The target is a VRR-NUC domain-containing protein from Burkholderiaceae.

Target sequence: MSKRSAVAAPLESDEQIALFKWLRLAFPKLIAFHCPNGGKRSLRTAVRLKKEGVLAGVPDIVIAKRCGPYAGMYIELKRRKGGELSKGQKEIIAGLREEGYFVVVARGWDEARDGVLKYLGFGEPVICG

Starting nanobody, numbered sequentially rather than by an antibody scheme: QVQLQESGGGLVQAGGSLRLSCAASGHTLSQYGVGWFRQAPGKEREFVGAIDWLFGRTSYADSVKDRFTISRDNAKNTVYLEMNNLKPEDTAVYYCAAEIVLTSPEVSESDMDYWGQGTQVTVSS

This is the structural model for those sequences.
Amino acid sequence: MSKRSAVAAPLESDEQIALFKWLRLAFPKLIAFHCPNGGKRSLRTAVRLKKEGVLAGVPDIVIAKRCGPYAGMYIELKRRKGGELSKGQKEIIAGLREEGYFVVVARGWDEARDGVLKYLGFGEPVICG
Amino acid sequence: QVQLQESGGGLVQAGGSLRLSCAASGHTLSQYGVGWFRQAPGKEREFVGAIDWLFGRTSYADSVKDRFTISRDNAKNTVYLEMNNLKPEDTAVYYCAAEIVLTSPEVSESDMDYWGQGTQVTVSS
């Protein structure tokens, strides 16, 4: 009897690690980074960060490279199963798209990779930078 | 928040053609996958077809394959459902729906984040 393991899909952080491994190898000069907007923090630290401008729901992977009509790319990476988008996340994503950003919400690093390849293809053939 | 509106429904004779449009008020559809669904009286809503936004790939239910075509015109901010060789069995309320998450290869009703109000298509024999 063949089955995929019921143990679990990779964690979101595992998918993100895989994505960045690929990004660094494939496009070593690309300015791509993670803006940690969440994670485990003390209550005092979380309150301070919010006052300093952390915005819950912002996609936290950024490609700081203009390509074609787009000012840059944001990526929200989700697990392959589960991980519904909140109303706040949907609102922010829609707003970013209206501001001229390319925004991908991907389930797994391979979908995120496909989004990055599509995005970079809007630039010059010699790579978006 | 994204508000979808279907248009182009109506009464058509069997064997005829009709084109439905799906547009978003105040938002661009260029980065949303779009699915078409339909619900006949007394039946559950069923998948008709979809187009993804990243590569423009399409999929169709077997019952409409080769008769229906989905296309996207980002310049007009519109997704179309072209329905040819219509049959009385195609009579239903047709809904467009949009998804935020990049989903491949299958699209289901539960993947949709936003829904239109629906437009009636009636095919007379």

All structures and outcomes here are computed predictions, and none comes from measurement.

## Design 1: Q31D

Binder Q31, in CDR1, lay against target R97 and F102. Its backbone hydrogen-bonded to R97, and its side chain to the main chain of target Y101 and V103. With Q31D in place, the binder was predicted to fall far short of the starting design. No reliable bound arrangement emerged. Aspartate is shorter and lacks the amide NH2, so it probably could not reproduce the bonds to the target's main chain.

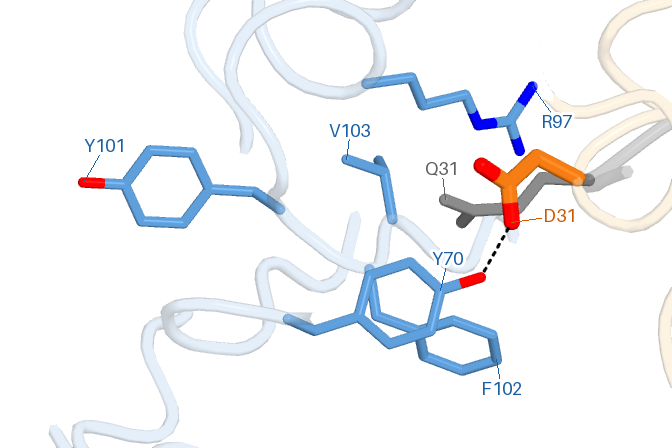
Q31D near target R97, Y101, F102 and V103, with the old side chain gray, the new one orange and target residues blue. Only one of the repeated predictions is pictured each time, with dashes for its possible hydrogen bonds; the text follows the consensus of the predictions, so the two can differ.

## Design 2: G26S

G26, also in CDR1, only grazed target E98. Introducing G26S gave an improvement in predicted binding, and this became the best design so far. Serine made the same marginal contact, so the interface offered no explanation, although replacing a flexible glycine may have steadied the loop.

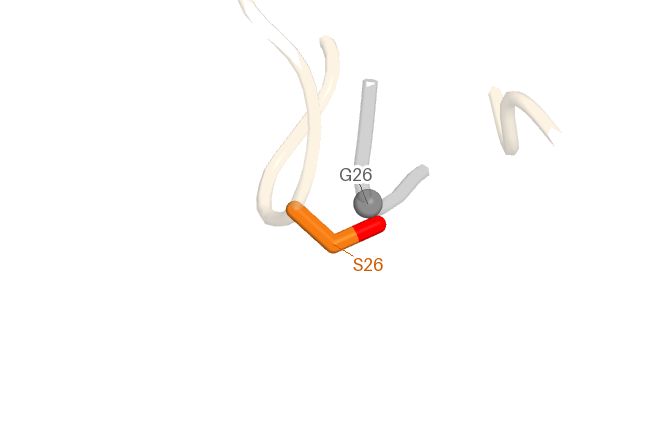
G26S, with no target residue near enough to be drawn.

## Design 3: L54K+I100H

L54 in CDR2 rested on target F102 and K118. I100 in CDR3 sat against K90 and I93 on a target helix, its backbone bonded to R97. Predicted affinity for L54K+I100H was compromised relative to the best design so far.

K54 formed a salt bridge with target D114 and a backbone bond to K118, but left F102. H100 added target L85 and lost the R97 bond, while the CDR1 contacts around target E98 rearranged. The new polar contacts may not have repaid the loss of two aliphatic side chains, but neither replacement could be blamed individually.

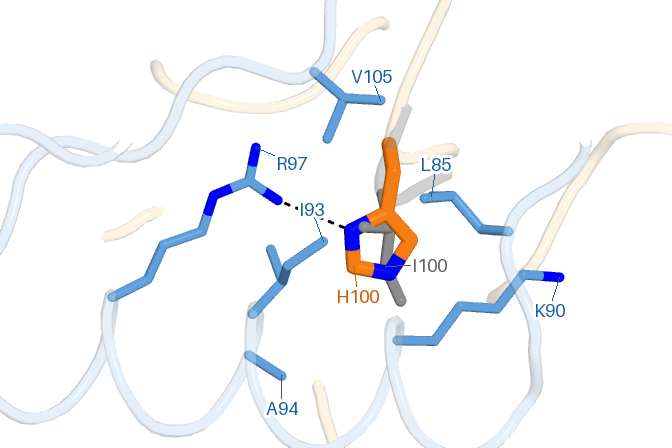
I100H among target L85, K90, I93 and R97.

## Design 4: W53E

W53 in CDR2 covered F102 and V104 on a target strand. When W53E was assessed, the modelled binder underperformed the best design so far. Glutamate found no lasting contact. Neighbouring L54 shifted from target F102 and K118 to V104, and binder T28 lost its backbone bond to target E98. A small charged group was probably a poor substitute for a broad ring on this hydrophobic patch.

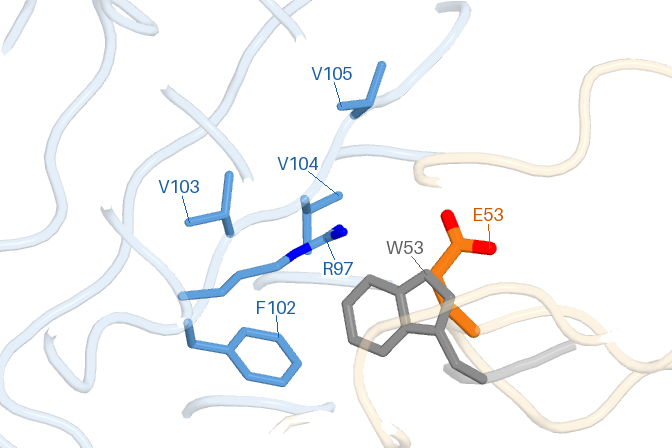
W53E beside target F102, V103 and V104.

## Design 5: Q31M

This replacement exchanged the binder amide that bonded to target Y101 and V103 for a nonpolar side chain of similar length. Carrying Q31M, the binder was expected to be far weaker than the best design so far.

Methionine still lay against target R97 and F102 and kept the backbone bond to R97, but the bonds to Y101 and V103 were gone. Binder H27 and T28 also let go of target E98, and L54 of target F102. Filling the space was apparently not enough without the amide's hydrogen bonds.

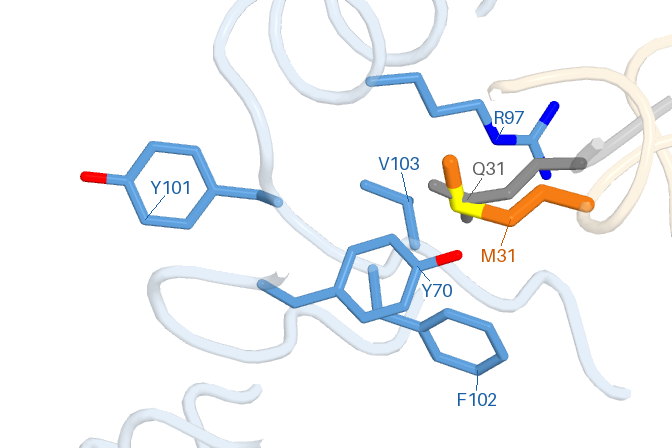
Q31M with target R97, Y101, F102 and V103.

## Design 6: Q31E

Glutamate preserved the shape of binder Q31 while presenting a carboxylate where the amide had met target Y101 and V103. With Q31E in place, the binder did far worse in the prediction than the best design so far. It could not be placed on the target with confidence. A carboxylate cannot donate a hydrogen bond to a main-chain carbonyl, which may be why matching the shape did not suffice.

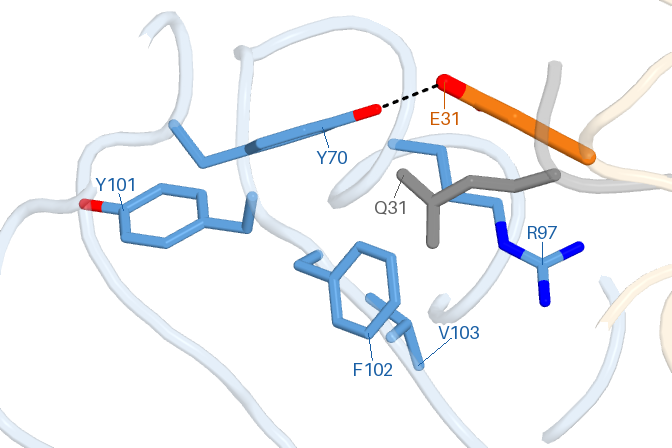
Q31E near target R97, Y101, F102 and V103.

## Design 7: L102T

L102 in CDR3 leaned on target E111. Introducing L102T improved computed binding, and it was carried forward with G26S. Threonine made no persistent contact with the target, so the contacts did not account for the gain. A smaller, polar residue may simply have been easier to accommodate near an acidic side chain.

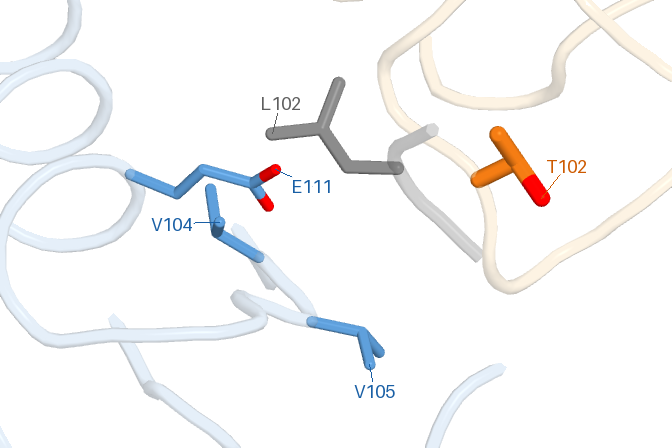
L102T beside target V104, V105 and E111.

## Design 8: Q31D

Aspartate was tried again, now alongside L102T, in a binder whose Q31 still held the main chain of target Y101 and V103. Predicted affinity for Q31D was severely compromised against the best design so far. Again there was no dependable model of the complex, suggesting that the CDR3 change had not relieved the need for the amide.

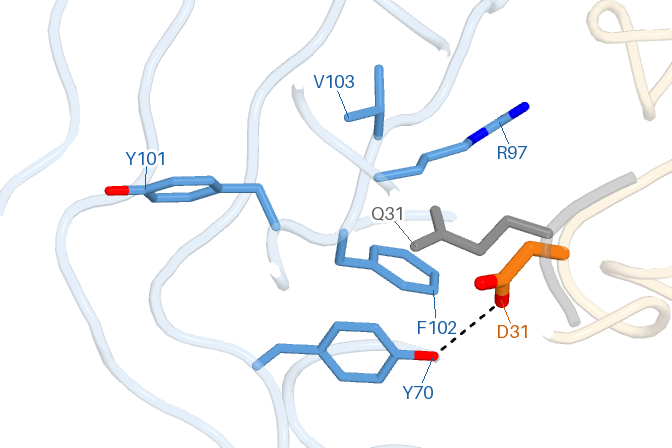
Q31D with target R97, Y101, F102 and V103.

## Design 9: I100V

Binder I100 contacted target K90 and I93 and bonded through its backbone to R97. Valine shortened it by one carbon. On assessment, I100V was predicted to underperform the best design so far.

Valine kept all those contacts. Elsewhere, binder T28 gained contact with target R97 and binder T103 bonded to target E111, while W53 and L54 lost their contacts with target V103 and F102, respectively. Isoleucine may fit the helix more snugly than either valine or histidine, though the local contacts did not show why.

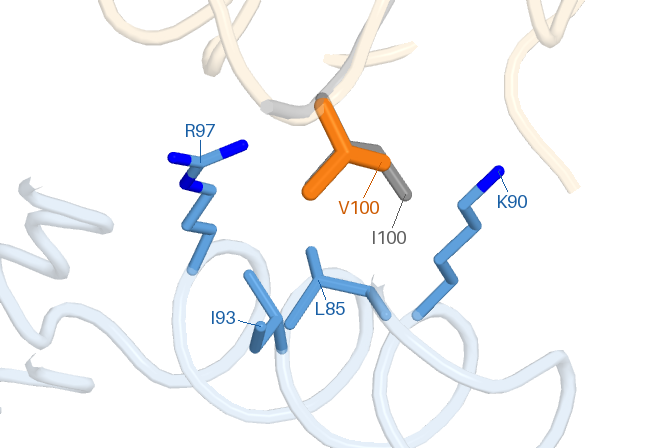
I100V against target L85, K90, I93 and R97.

## Design 10: Q31H

Here a ring replaced the binder glutamine that reached past target R97 and F102 to the main chain. Carrying Q31H, the nanobody was predicted to be a much weaker binder than the best design so far. Its position on the target was left uncertain. Histidine can donate and accept hydrogen bonds, but probably not with the reach and geometry of glutamine.

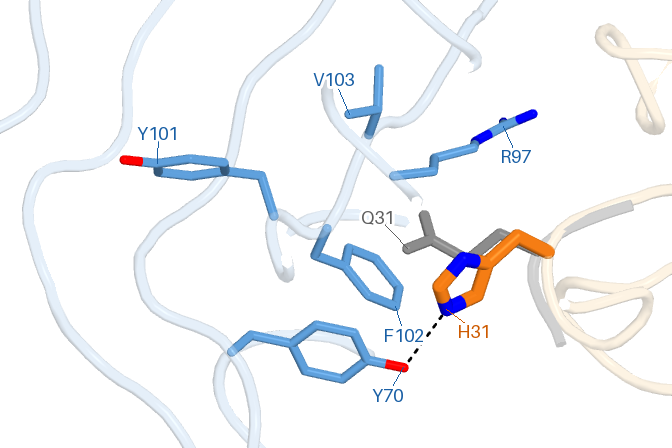
Q31H near target R97, Y101, F102 and V103.

## Design 11: Q31H+I100L

This design changed both binder Q31, bonded to target Y101 and V103, and binder I100, seated on target K90 and I93. With Q31H+I100L in place, computed binding fell far below that of the best design so far. No trustworthy complex resulted. Q31H alone had done much the same, so nothing could be concluded about leucine at position 100.

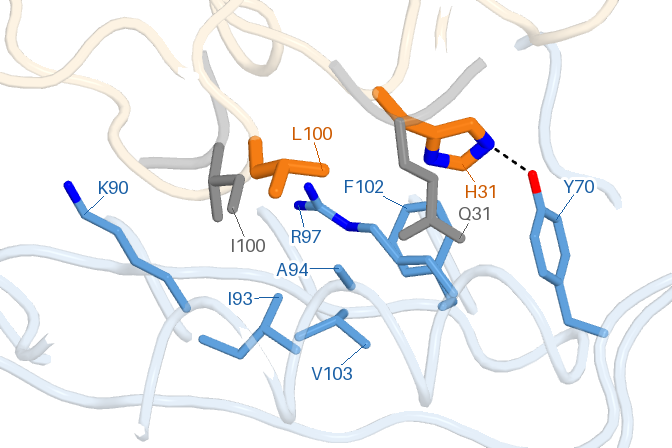
Q31H+I100L with target K90, I93, R97, F102 and V103.

## Design 12: Y32D

Y32 in CDR1 lay against target R97. Introducing Y32D brought a steep decline in predicted binding from the best design so far. An acid near arginine might suggest a salt bridge, but no reliable bound structure appeared to support one. The aromatic ring probably gave the arginine, or the binder's own loops, support that a short carboxylate could not.

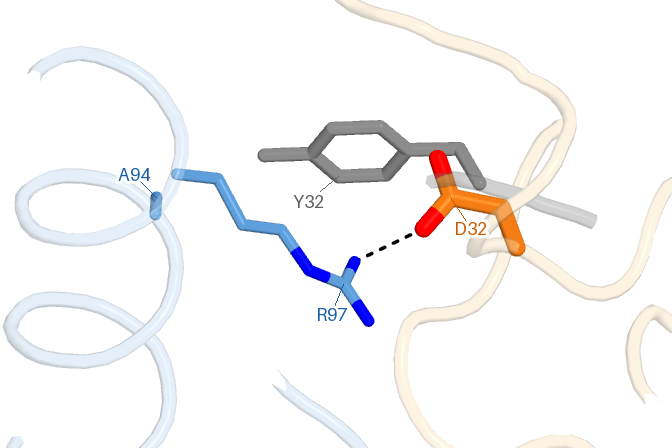
Y32D beside target A94 and R97.

## Design 13: T28S+E99D

T28 in CDR1 bonded through its backbone to target E98, while E99 in CDR3 had no stable contact with the target. Predicted affinity for T28S+E99D was improved, and both replacements joined G26S and L102T in the best design so far.

S28 kept the backbone bond, and D99 likewise had no regular partner on the target. Trimming these side chains may have helped the loops settle, but the contacts at these positions gave no explanation, and neither replacement was tried alone.

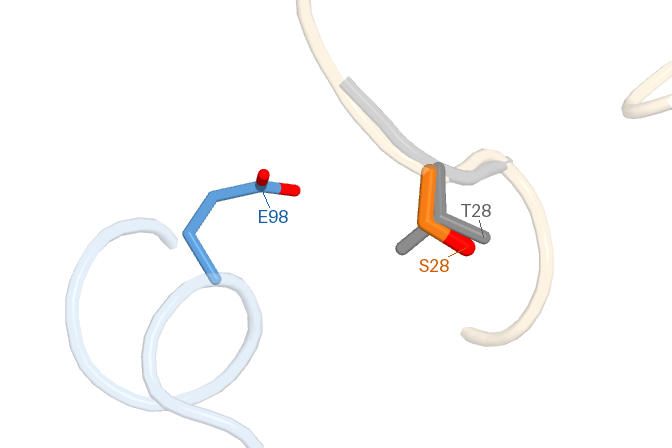
T28S next to target E98.

## Design 14: Q31P

Binder Q31 now made a side-chain hydrogen bond to target R97 on top of its earlier contacts. When Q31P was assessed, the modelled binder fell far behind the best design so far. No convincing binding mode was found. Proline removes the side-chain amide and constrains the backbone, and either could have disrupted this site.

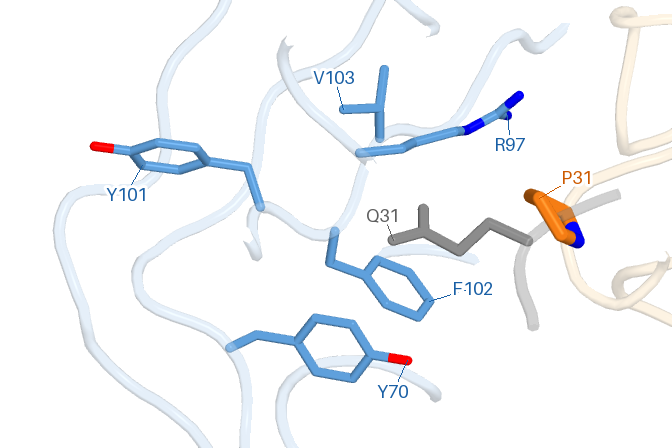
Q31P among target R97, Y101, F102 and V103.

## Design 15: Q31E+T103K

Binder Q31 was bonded to target R97, Y101 and V103, whereas T103 in CDR3 only brushed target V104, V105 and E111. Carrying Q31E+T103K, the binder was expected to be far weaker than the best design so far. The complex was too uncertain to show whether lysine reached target E111. Given its earlier result, Q31E could well explain the loss, leaving the effect of T103K unknown.

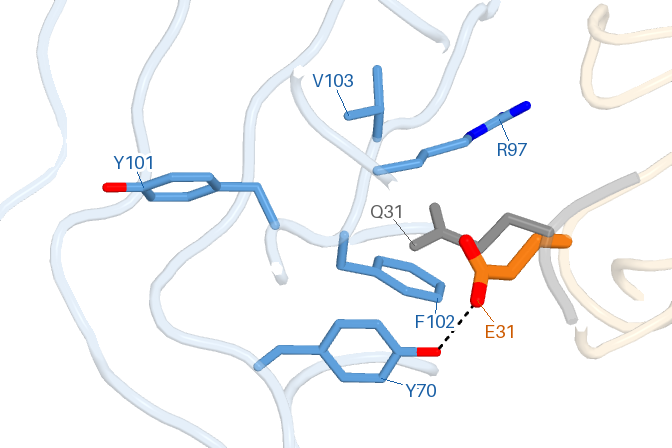
Q31E with target R97, Y101, F102 and V103.

## Design 16: F55Y

F55 in CDR2 rested on D114 and K118 of a target helix. With F55Y in place, the binder was predicted to underperform the best design so far. Tyrosine hydrogen-bonded to target D114 but no longer lay against K118, which instead bonded to the backbone of binder L54. The new bonds may not have repaid the lost packing and the cost of stripping water from the hydroxyl.

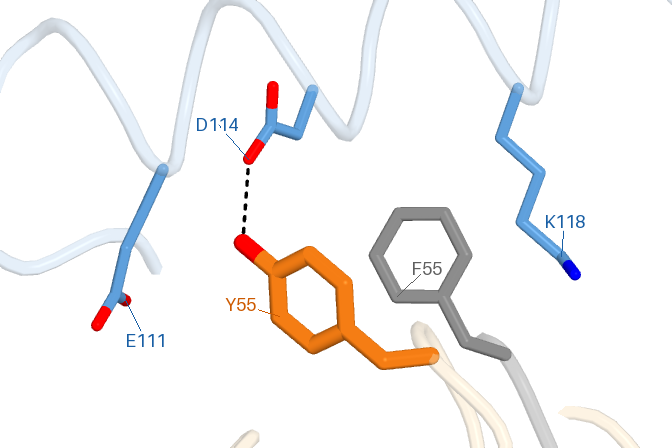
F55Y near target E111, D114 and K118.

## The final design and what this target wants

The overall best was design 13, carrying G26S+T28S+E99D+L102T. It was predicted to bind far better than the starting nanobody, with moderate confidence in the modelled interface.

Final sequence: QVQLQESGGGLVQAGGSLRLSCAASSHSLSQYGVGWFRQAPGKEREFVGAIDWLFGRTSYADSVKDRFTISRDNAKNTVYLEMNNLKPEDTAVYYCAADIVTTSPEVSESDMDYWGQGTQVTVSS

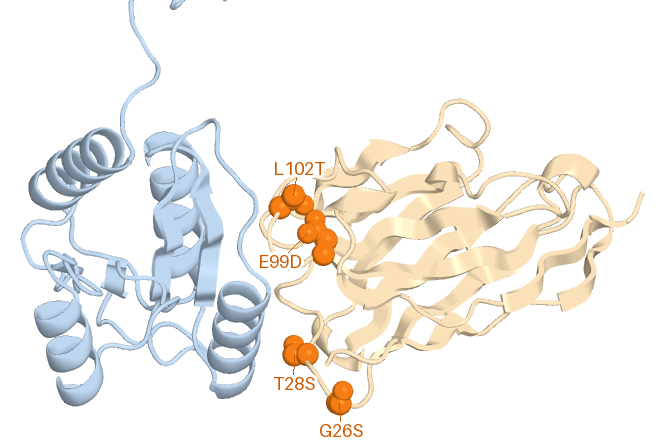
The whole final complex, with the target pale blue, the binder pale orange and side chains that differ from the start shown as orange spheres.

Above all, the predictions favor glutamine at binder position 31, where a neutral amide can bond to the main chain of target Y101 and V103. Around it they favor aromatic and aliphatic side chains: W53 over target F102 to V104, L54 on target F102 and K118, F55 on target D114 and K118, and I100 on target K90 and I93. Binder H27 and the S28 backbone engaged target E98, binder V101 touched target K90 and V105, and binder D113 formed a salt bridge with K90, although H27, V101 and D113 were never varied.

The predictions argue against D, E, M, H or P at binder position 31, acids in place of Y32 or W53, and shortening I100. Designs that traded hydrophobic packing for polar contacts with target D114 also lost ground. What they favor is an intact core, with modest changes to small polar side chains at loop positions on or beyond the edge of the interface.